# A helical minibinder against a DksA/TraR zinc finger protein

The target, a Sphingopyxis DksA/TraR C4-type zinc finger domain-containing protein: MHNLSEIRAGLVARLDRLAAQVERLESQQRVPLDDDSGEQAIEREDDETIDAQQSAAAAEMKAVRLAIARLDAGHYGLCTACGIPIDAARLEAVPHAAHCIECEREFGGG

The starting minibinder: SNEAKKILELLIEFLEDFLEEDDSASDLMTILTIAEVIAEDEDNDVSDKIIKVVSELRKMVKSGNDDISDLIEELIELLKEFKKQQ

Backbone model:
């Protein structure tokens, strides 16, 4: 039986890892003040890739922060669309899951 | 309570971000549910209005209506007022 304190700690740990990832990505963007290294397209050609990684990390951080808020409000583990409990196996795999399988099918076009 | 105020601050922050960036419908549905859960603990004019606005927003989101900015702004103001009462 997983208690809410252990679940919360896991969510916070995930949030910390995401924040560290964002910090590393921002540090990479600040490094190229020495601009005459040049046409560094080969080494830095994917500013778009760094932006995508920052966007993905930010989106996941928001989902994790909302999961912590659901937990603190007493709603963790309940589908935000229908209120039915989310399967334990699903929450084991994706602790910040917001929908039960049935609502996931409905929103997924099904 | 202090816990409720912290949650309300987060909801307001995310709703304001939603107005600027049009985040996912799944995140909005989660925000709406948390707001409803907290508001249902009270029985006053502000909490009743929050529940009504949340209900309307759910309908619009489920129908794919993306003309929701005015209702989101209204919810932000109601949550701010509700937070003062906590």
């Amino acid at each position: 039986m997983h208690n809410l304190s252990e679940i919360r700690a896991g969510l916070v740990a995930r949030l910390d890892r995401l924040a560290a990832q964002v910090e590393r990505l921002e540090s990479q963007q600040r490094v190229p003040l020495d601009d005459d290294s040049g046409e560094q397209a080969i080494e830095r050609e994917d500013d778009e890739t760094i932006d995508a990684q920052q966007s993905a990390a930010a989106a996941e951080m928001k989902a994790v922060r909302l999961a912590i808020a659901r937990l603190d409000a007493g709603h963790y583990g309940l589908c935000t669309a229908c209120g039915i409990p989310i399967d334990a196996a699903r929450l084991e795999a994706v602790p910040h899951a917001a929908h039960c399988i049935e609502c996931e099918r409905e929103f997924g076009g099904g | 309570s202090n816990e409720a105020k912290k949650i309300l601050e987060l909801l307001i922050e995310f709703l304001e971000d939603f107005l600027e960036e049009d985040d996912s419908a799944s995140d909005l549905m989660t925000i709406l549910t948390i707001a409803e859960v907290i508001a249902e603990d009270e029985d006053n004019d502000v909490s009743d209005k929050i529940i009504k606005v949340v209900s309307e927003l759910r309908k619009m989101v489920k129908s794919g209506n993306d003309d929701i900015s005015d209702l989101i702004e209204e919810l932000i103001e109601l949550l701010k007022e509700f937070k003062k009462q906590q």

The target site combines helical residues (Lys62, Arg65, Leu66, Ala69, Arg70, Asp72, Ala73, Phe107) with loop residues (His75, Thr80, Ala81, Ala98, His99). The binder meets it mainly through helices 1 and 2. Every structure and outcome here is computed, and none is measured. Changes always concern the binder, and each mutant is compared with the parent sequence, the best design up to that point.

## 1. Position 34

With p.Ile34Leu, the modelled interaction gets stronger. Both side chains reach from helix 2 to target Ala69 and Arg70, and binder Ile7 now also touches Ala69. Leucine branches farther from the backbone and favors helices, which may improve the fit. This mutant becomes the parent sequence.

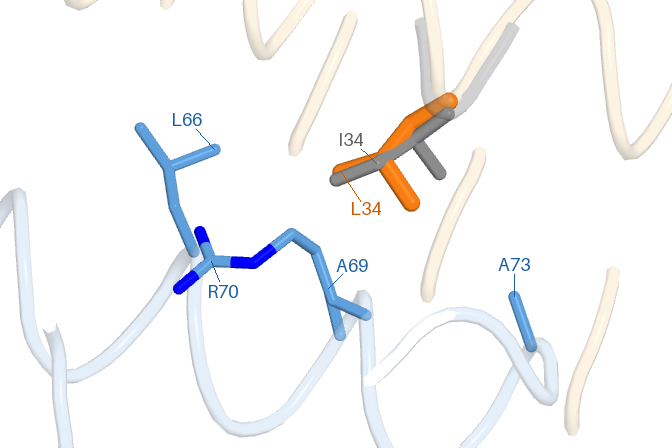
The change p.Ile34Leu (old side chain gray, new orange) beside target Leu66, Ala69, Arg70 and Ala73 (blue). The close-ups each come from a single predicted structure, whose polar contacts are dashed; the description keeps to bonds found in a majority of the models.

## 2. Position 62

The p.Lys62Met mutant ranks about level with the parent sequence and is not kept. In helix 3, the binder's lysine only grazes target Ala81 and Phe107. Methionine rests against Phe107, a reasonable pairing of sulfur and aromatic ring that brings no evident advantage.

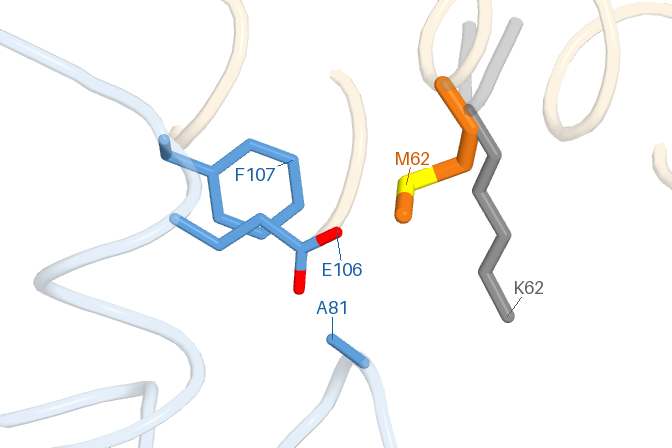
The change p.Lys62Met near target Ala81, Glu106 and Phe107.

## 3. Position 14

After p.Phe14Tyr, predicted binding is essentially unchanged, so the parent sequence stays. Phenylalanine in helix 1 lies against target Lys62, Arg65 and Leu66. Tyrosine lets go of Arg65, as does the salt bridge from binder Glu13, while binder Ile31 picks up Leu66, perhaps compensating.

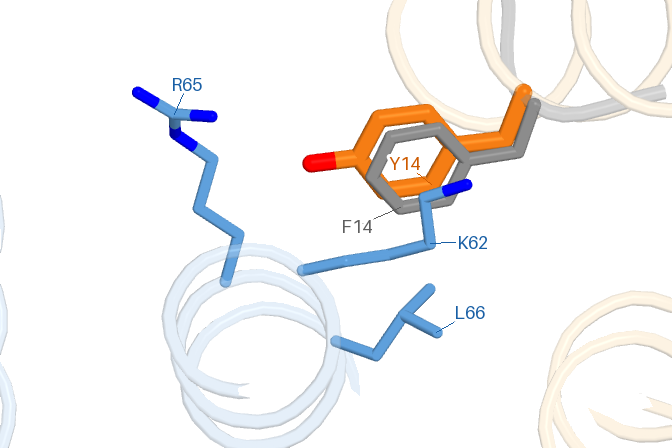
The change p.Phe14Tyr with target Lys62, Arg65 and Leu66.

## 4. Positions 14, 25 and 58

Combining p.Phe14Asp, p.Ala25Leu and p.Arg58Asn ranks far lower, with no reliable binding arrangement. Aspartate replaces the ring covering target Leu66, leucine enlarges a residue bordering target Phe107, and asparagine shortens the side chain that hydrogen-bonds to the backbone of target Thr80. Any of these could contribute.

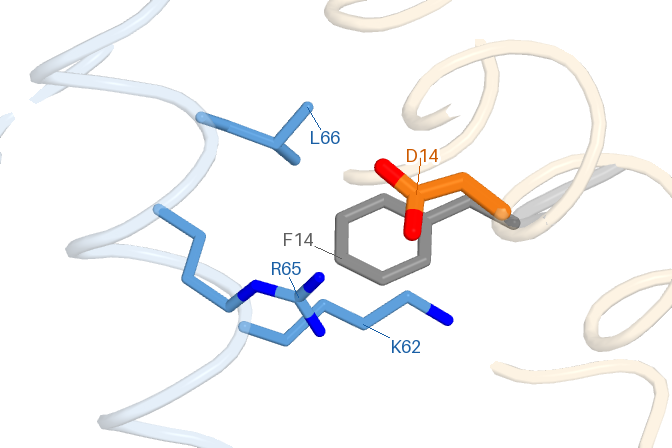
The change p.Phe14Asp, superimposed on the parent's pose, with target Lys62, Arg65 and Leu66.

## 5. Position 27

By the score, p.Asp27Glu is equivalent to the parent sequence, which stays. Aspartate in helix 2 leans on target Lys62 and Leu66. The longer glutamate instead forms a salt bridge with Lys62, as does binder Asp17, and binder Ile31 meets Leu66. Competition from water may limit the value of these ion pairs.

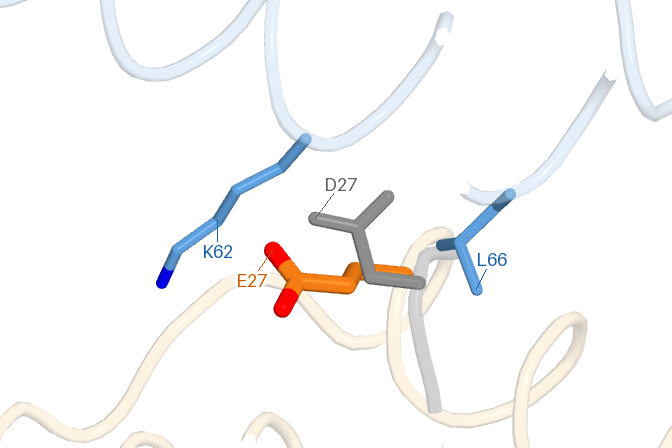
The change p.Asp27Glu beside target Lys62 and Leu66.

## 6. Positions 27, 29 and 34

Together, p.Asp27Phe, p.Met29Ile and p.Leu34Ile leave the ranking much as it was, and none is adopted here. Phe27 adds target Ala63 to its neighbors, and Ile29 adds target Thr80 to methionine's Ala81 and Phe107. However, binder Ile34 and Ile7 lose target Ala69, so gains and losses may cancel.

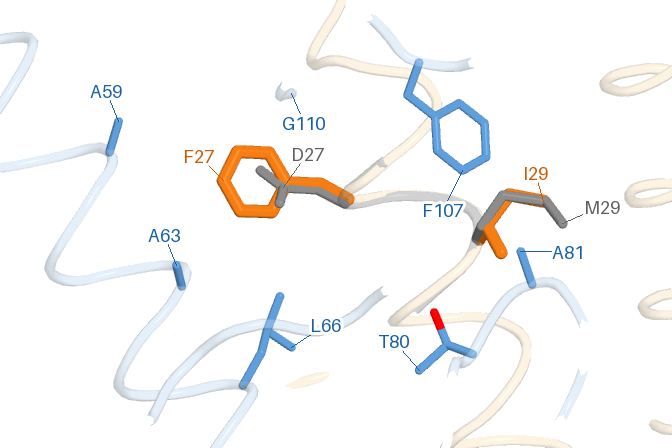
The changes p.Met29Ile and p.Asp27Phe among target Ala63, Leu66, Thr80, Ala81 and Phe107.

## 7. Position 34

The p.Leu34Trp mutant is predicted to bind much worse, and the model cannot place it with confidence. The large, rigid indole probably does not fit where leucine nestles against target Ala69 and Arg70.

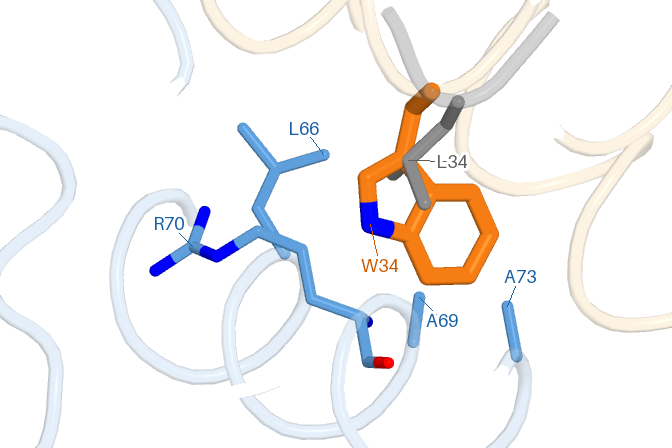
The change p.Leu34Trp with target Leu66, Ala69, Arg70 and Ala73.

## 8. Positions 14, 24 and 34

A mutant carrying p.Phe14Leu, p.Ser24Asn and p.Leu34Ile ranks alongside the parent sequence without replacing it. Leu14 keeps target Lys62 and Leu66 but releases Arg65, suggesting that a ring is not essential. Ile34 retains target Ala69 and Arg70, and neither loop residue at binder position 24 makes lasting contact. New interactions, including binder Val37 with target Ala73, may offset any loss.

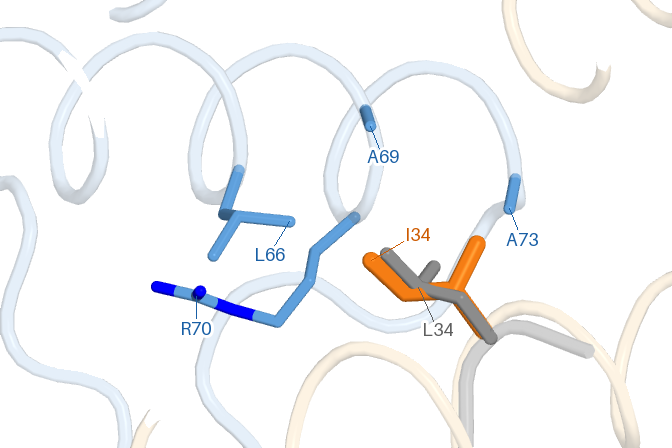
The change p.Leu34Ile beside target Leu66, Ala69, Arg70 and Ala73.

## 9. Positions 25, 27 and 61

With p.Ala25Leu, p.Asp27Ala and p.Val61Trp, the modelled interaction gets much weaker and its geometry is uncertain. Binder Ala25 and Val61 only skim target Phe107, so larger residues might crowd it or disturb the binder's fold. Ala27 also removes an acid beside target Lys62. These effects cannot be separated.

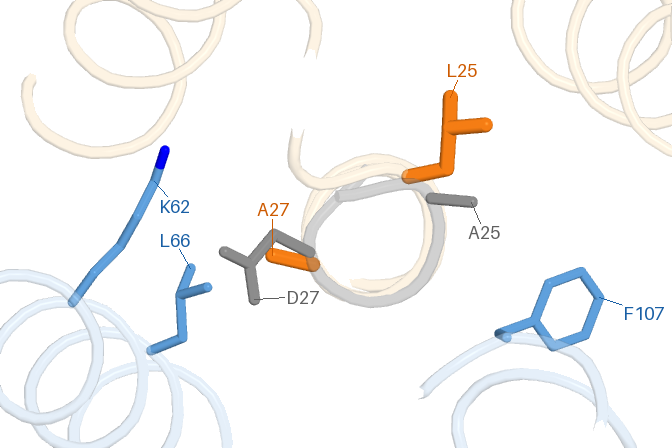
The changes p.Asp27Ala and p.Ala25Leu, superimposed on the parent's pose, with target Lys62, Leu66 and Phe107.

## 10. Position 34

On its own, p.Leu34Ala is far inferior by the score and yields no dependable complex. A methyl group presumably cannot fill leucine's space against target Ala69 and Arg70. Too little volume here appears as costly as too much.

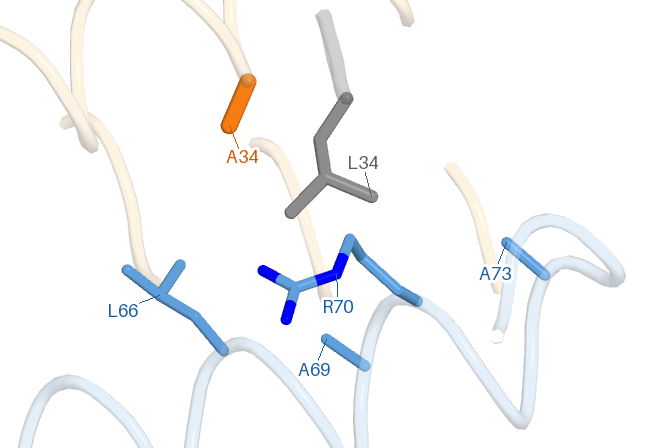
The change p.Leu34Ala facing target Leu66, Ala69, Arg70 and Ala73.

## 11. Positions 29, 38 and 58

The combination of p.Met29Ile, p.Ile38Leu and p.Arg58Lys is predicted to bind better. Ile29 keeps methionine's partners, target Ala81 and Phe107, and binder Ile31 settles against target Leu66. Binder position 38 still has no persistent target contact, while Lys58 gives up arginine's hydrogen bond and merely brushes target Thr80. The contacts do not clearly explain the gain, and no change can be credited alone. All three enter the parent sequence.

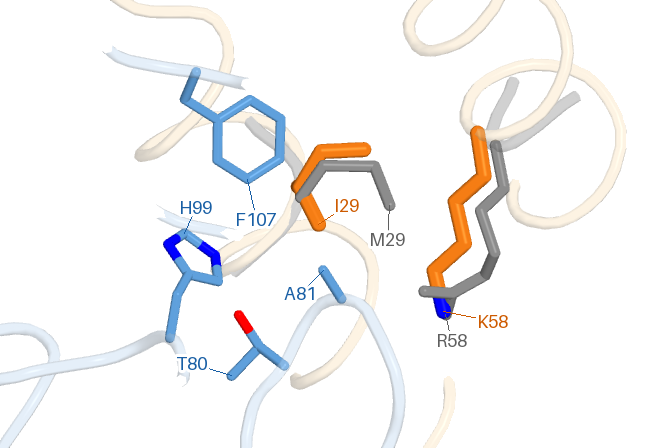
The changes p.Met29Ile and p.Arg58Lys near target Thr80, Ala81, His99 and Phe107.

## 12. Positions 10, 11 and 14

Introducing p.Leu10Ile, p.Leu11Phe and p.Phe14Trp ranks the design far lower and leaves its placement unresolved. In the parent sequence, Leu10 and Phe14 lie against target Arg65, and Leu11 borders target Leu66. Altered branching and added bulk together may keep helix 1 from seating.

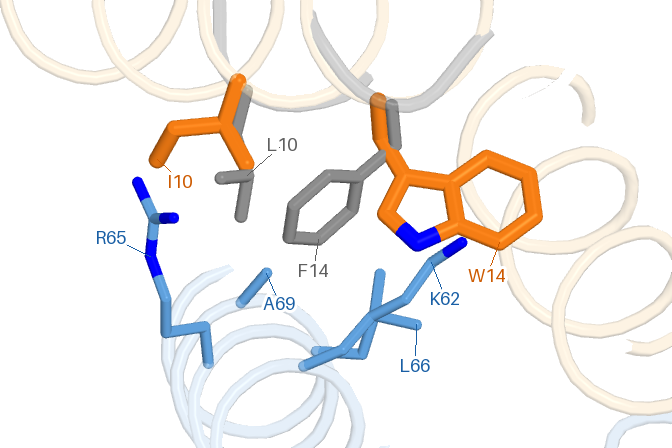
The changes p.Phe14Trp and p.Leu10Ile, superimposed on the parent's pose, with target Lys62, Arg65, Leu66 and Ala69.

## 13. Positions 13, 14 and 62

The mutant with p.Glu13Asn, p.Phe14Trp and p.Lys62Gln is predicted to bind much worse, without a trustworthy pose. Asn13 lacks the charge that paired with target Arg65, while binder Lys62 had only grazed target Ala81. Trp14 recurs from mutant 12, making its size a suspect, though it is never tested alone.

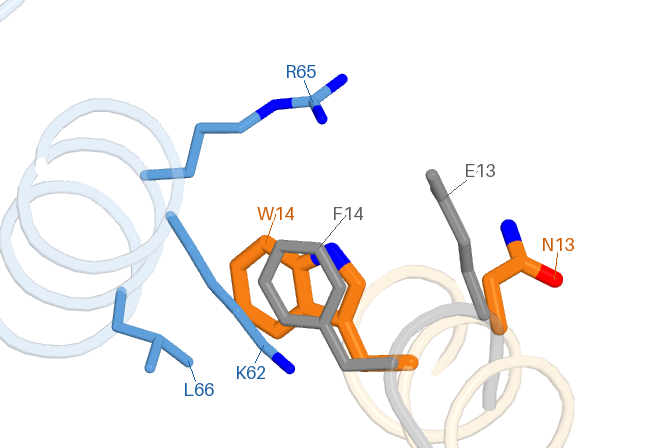
The changes p.Phe14Trp and p.Glu13Asn beside target Lys62, Arg65 and Leu66.

## 14. Positions 3, 14 and 33

Under p.Glu3Gln, p.Phe14Asp and p.Thr33Leu, the modelled interaction gets far weaker. Gln3 touches target Asp72 without glutamate's repulsion, but Asp14 hardly reaches target Arg65 and Leu66. Leu33 stays against target Thr80, yet loses threonine's hydrogen bond to its backbone and the contact with target His75. Binder Ser26 also releases target His99, and binder Asp27 leaves target Lys62. The losses at positions 14 and 33 plausibly outweigh the charge relief.

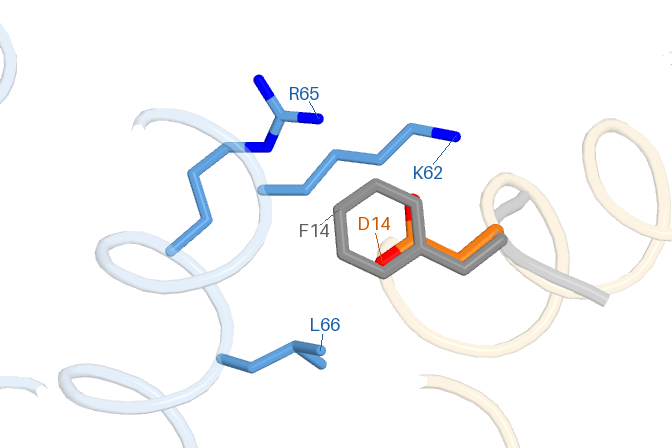
The change p.Phe14Asp facing target Lys62, Arg65 and Leu66.

## 15. Positions 3, 11 and 29

Taken together, p.Glu3Ala, p.Leu11Arg and p.Ile29Lys are markedly inferior by the score, and no credible docking emerges. Ala3 removes a like charge near target Asp72, but Arg11 and Lys29 bring charges to nonpolar positions beside target Leu66, Ala81 and Phe107. The cost of shedding their bound water is a possible cause.

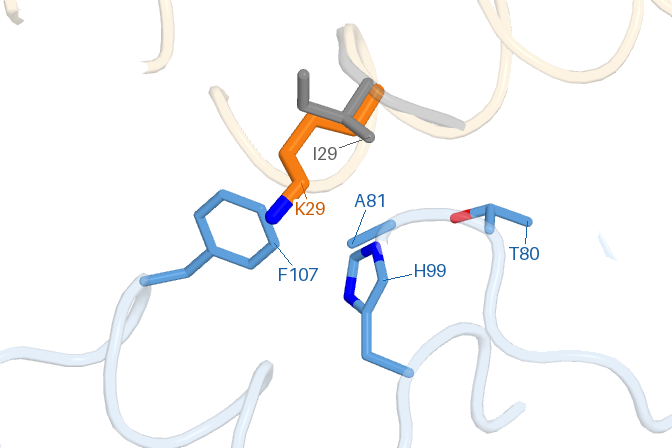
The change p.Ile29Lys, superimposed on the parent's pose, with target Thr80, Ala81, His99 and Phe107.

## 16. Positions 10, 14 and 25

The p.Leu10Gln, p.Phe14Arg and p.Ala25Lys mutant ranks much lower and has no well-defined pose. Polar side chains replace the hydrophobic cover on target Arg65, and Arg14 may repel both that residue and target Lys62. Lys25 adds another charge near target Phe107. The individual contributions are unknown.

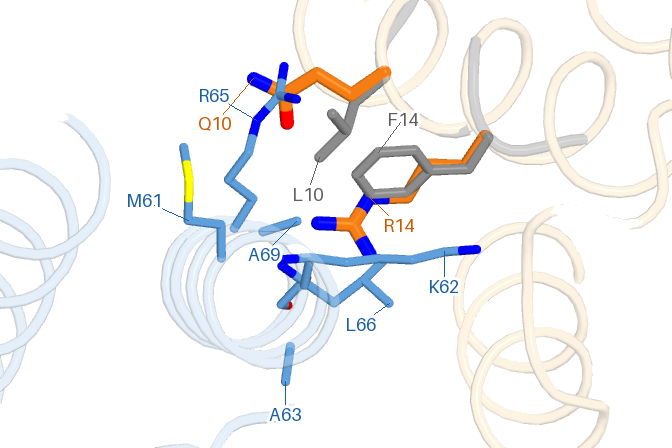
The changes p.Leu10Gln and p.Phe14Arg, superimposed on the parent's pose, with target Lys62, Arg65, Leu66 and Ala69.

## 17. Positions 3, 23 and 26

Predicted binding holds steady with p.Glu3Asp, p.Asp23Ser and p.Ser26Ala, and the parent sequence is retained. The shorter Asp3 withdraws from target Asp72, and Ser23 trades a salt bridge with target Lys62 for a hydrogen bond. Ala26 keeps target Phe107 but cannot hydrogen-bond to target His99. The lost polar links seem dispensable, unless reduced repulsion masks their cost.

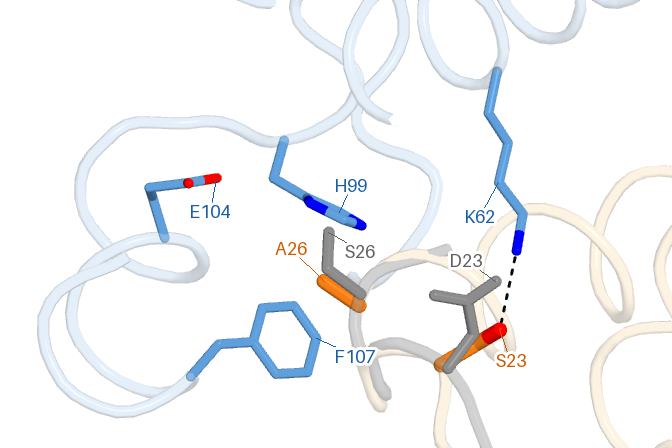
The changes p.Ser26Ala and p.Asp23Ser near target Lys62, His99 and Phe107.

## 18. Position 34

With p.Leu34Phe, the design is predicted to bind far worse. The ring keeps target Ala69 and Arg70 and adds Ala73, and binder Lys62 reaches target Phe107. However, binder Ile7 loses target Ala69 and Asp72, and binder Ser26 loses Phe107. The extra bulk appears to shift the surrounding interface.

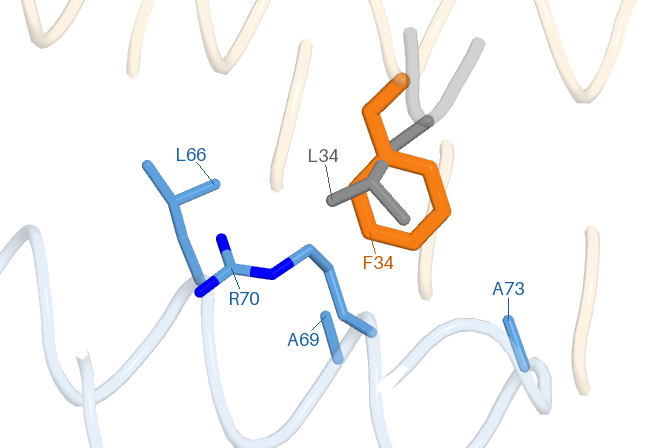
The change p.Leu34Phe among target Leu66, Ala69, Arg70 and Ala73.

## What the predictions favor

The best design is mutant 11, which carries p.Met29Ile, p.Ile34Leu, p.Ile38Leu and p.Arg58Lys. It ranks far higher than the start, and its interface is predicted with confidence.

Final sequence: SNEAKKILELLIEFLEDFLEEDDSASDLITILTLAEVLAEDEDNDVSDKIIKVVSELKKMVKSGNDDISDLIEELIELLKEFKKQQ

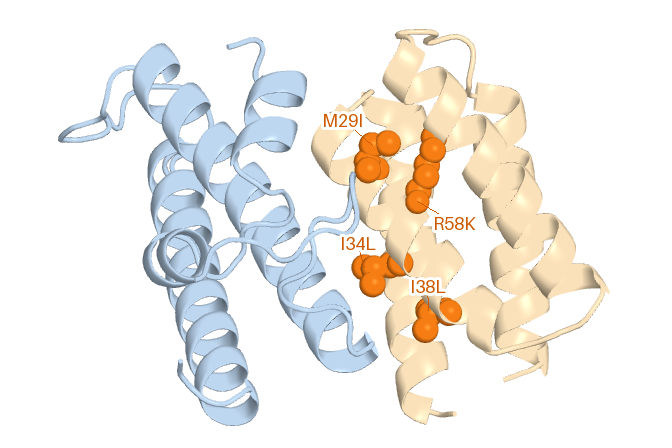
The final complex, with the target pale blue, the binder pale orange and side chains differing from the start as orange spheres.

The predictions favor a medium-sized aliphatic side chain at binder position 34, against target Ala69 and Arg70. Leucine does best, with isoleucine tolerated. Position 14 suits phenylalanine, tyrosine or, in one combination, leucine over target Lys62 and Leu66. Binder Ile7, Leu10 and Ile31 extend this nonpolar contact along the target helix.

Toward the loops, the favored design places Ile29 against target Ala81 and Phe107, Val37 against target His75, and the hydroxyl-bearing Thr30 and Thr33 in hydrogen bonds with target Thr80. Binder Glu13 and Asp23 complement target Arg65 and Lys62, although mutants that lose either salt bridge can rank just as well.

The clearest choices to avoid are alanine, phenylalanine and tryptophan at binder position 34. Evidence from combined changes also argues against tryptophan or charge at 14, charge at 11 or 29, and larger residues at 25.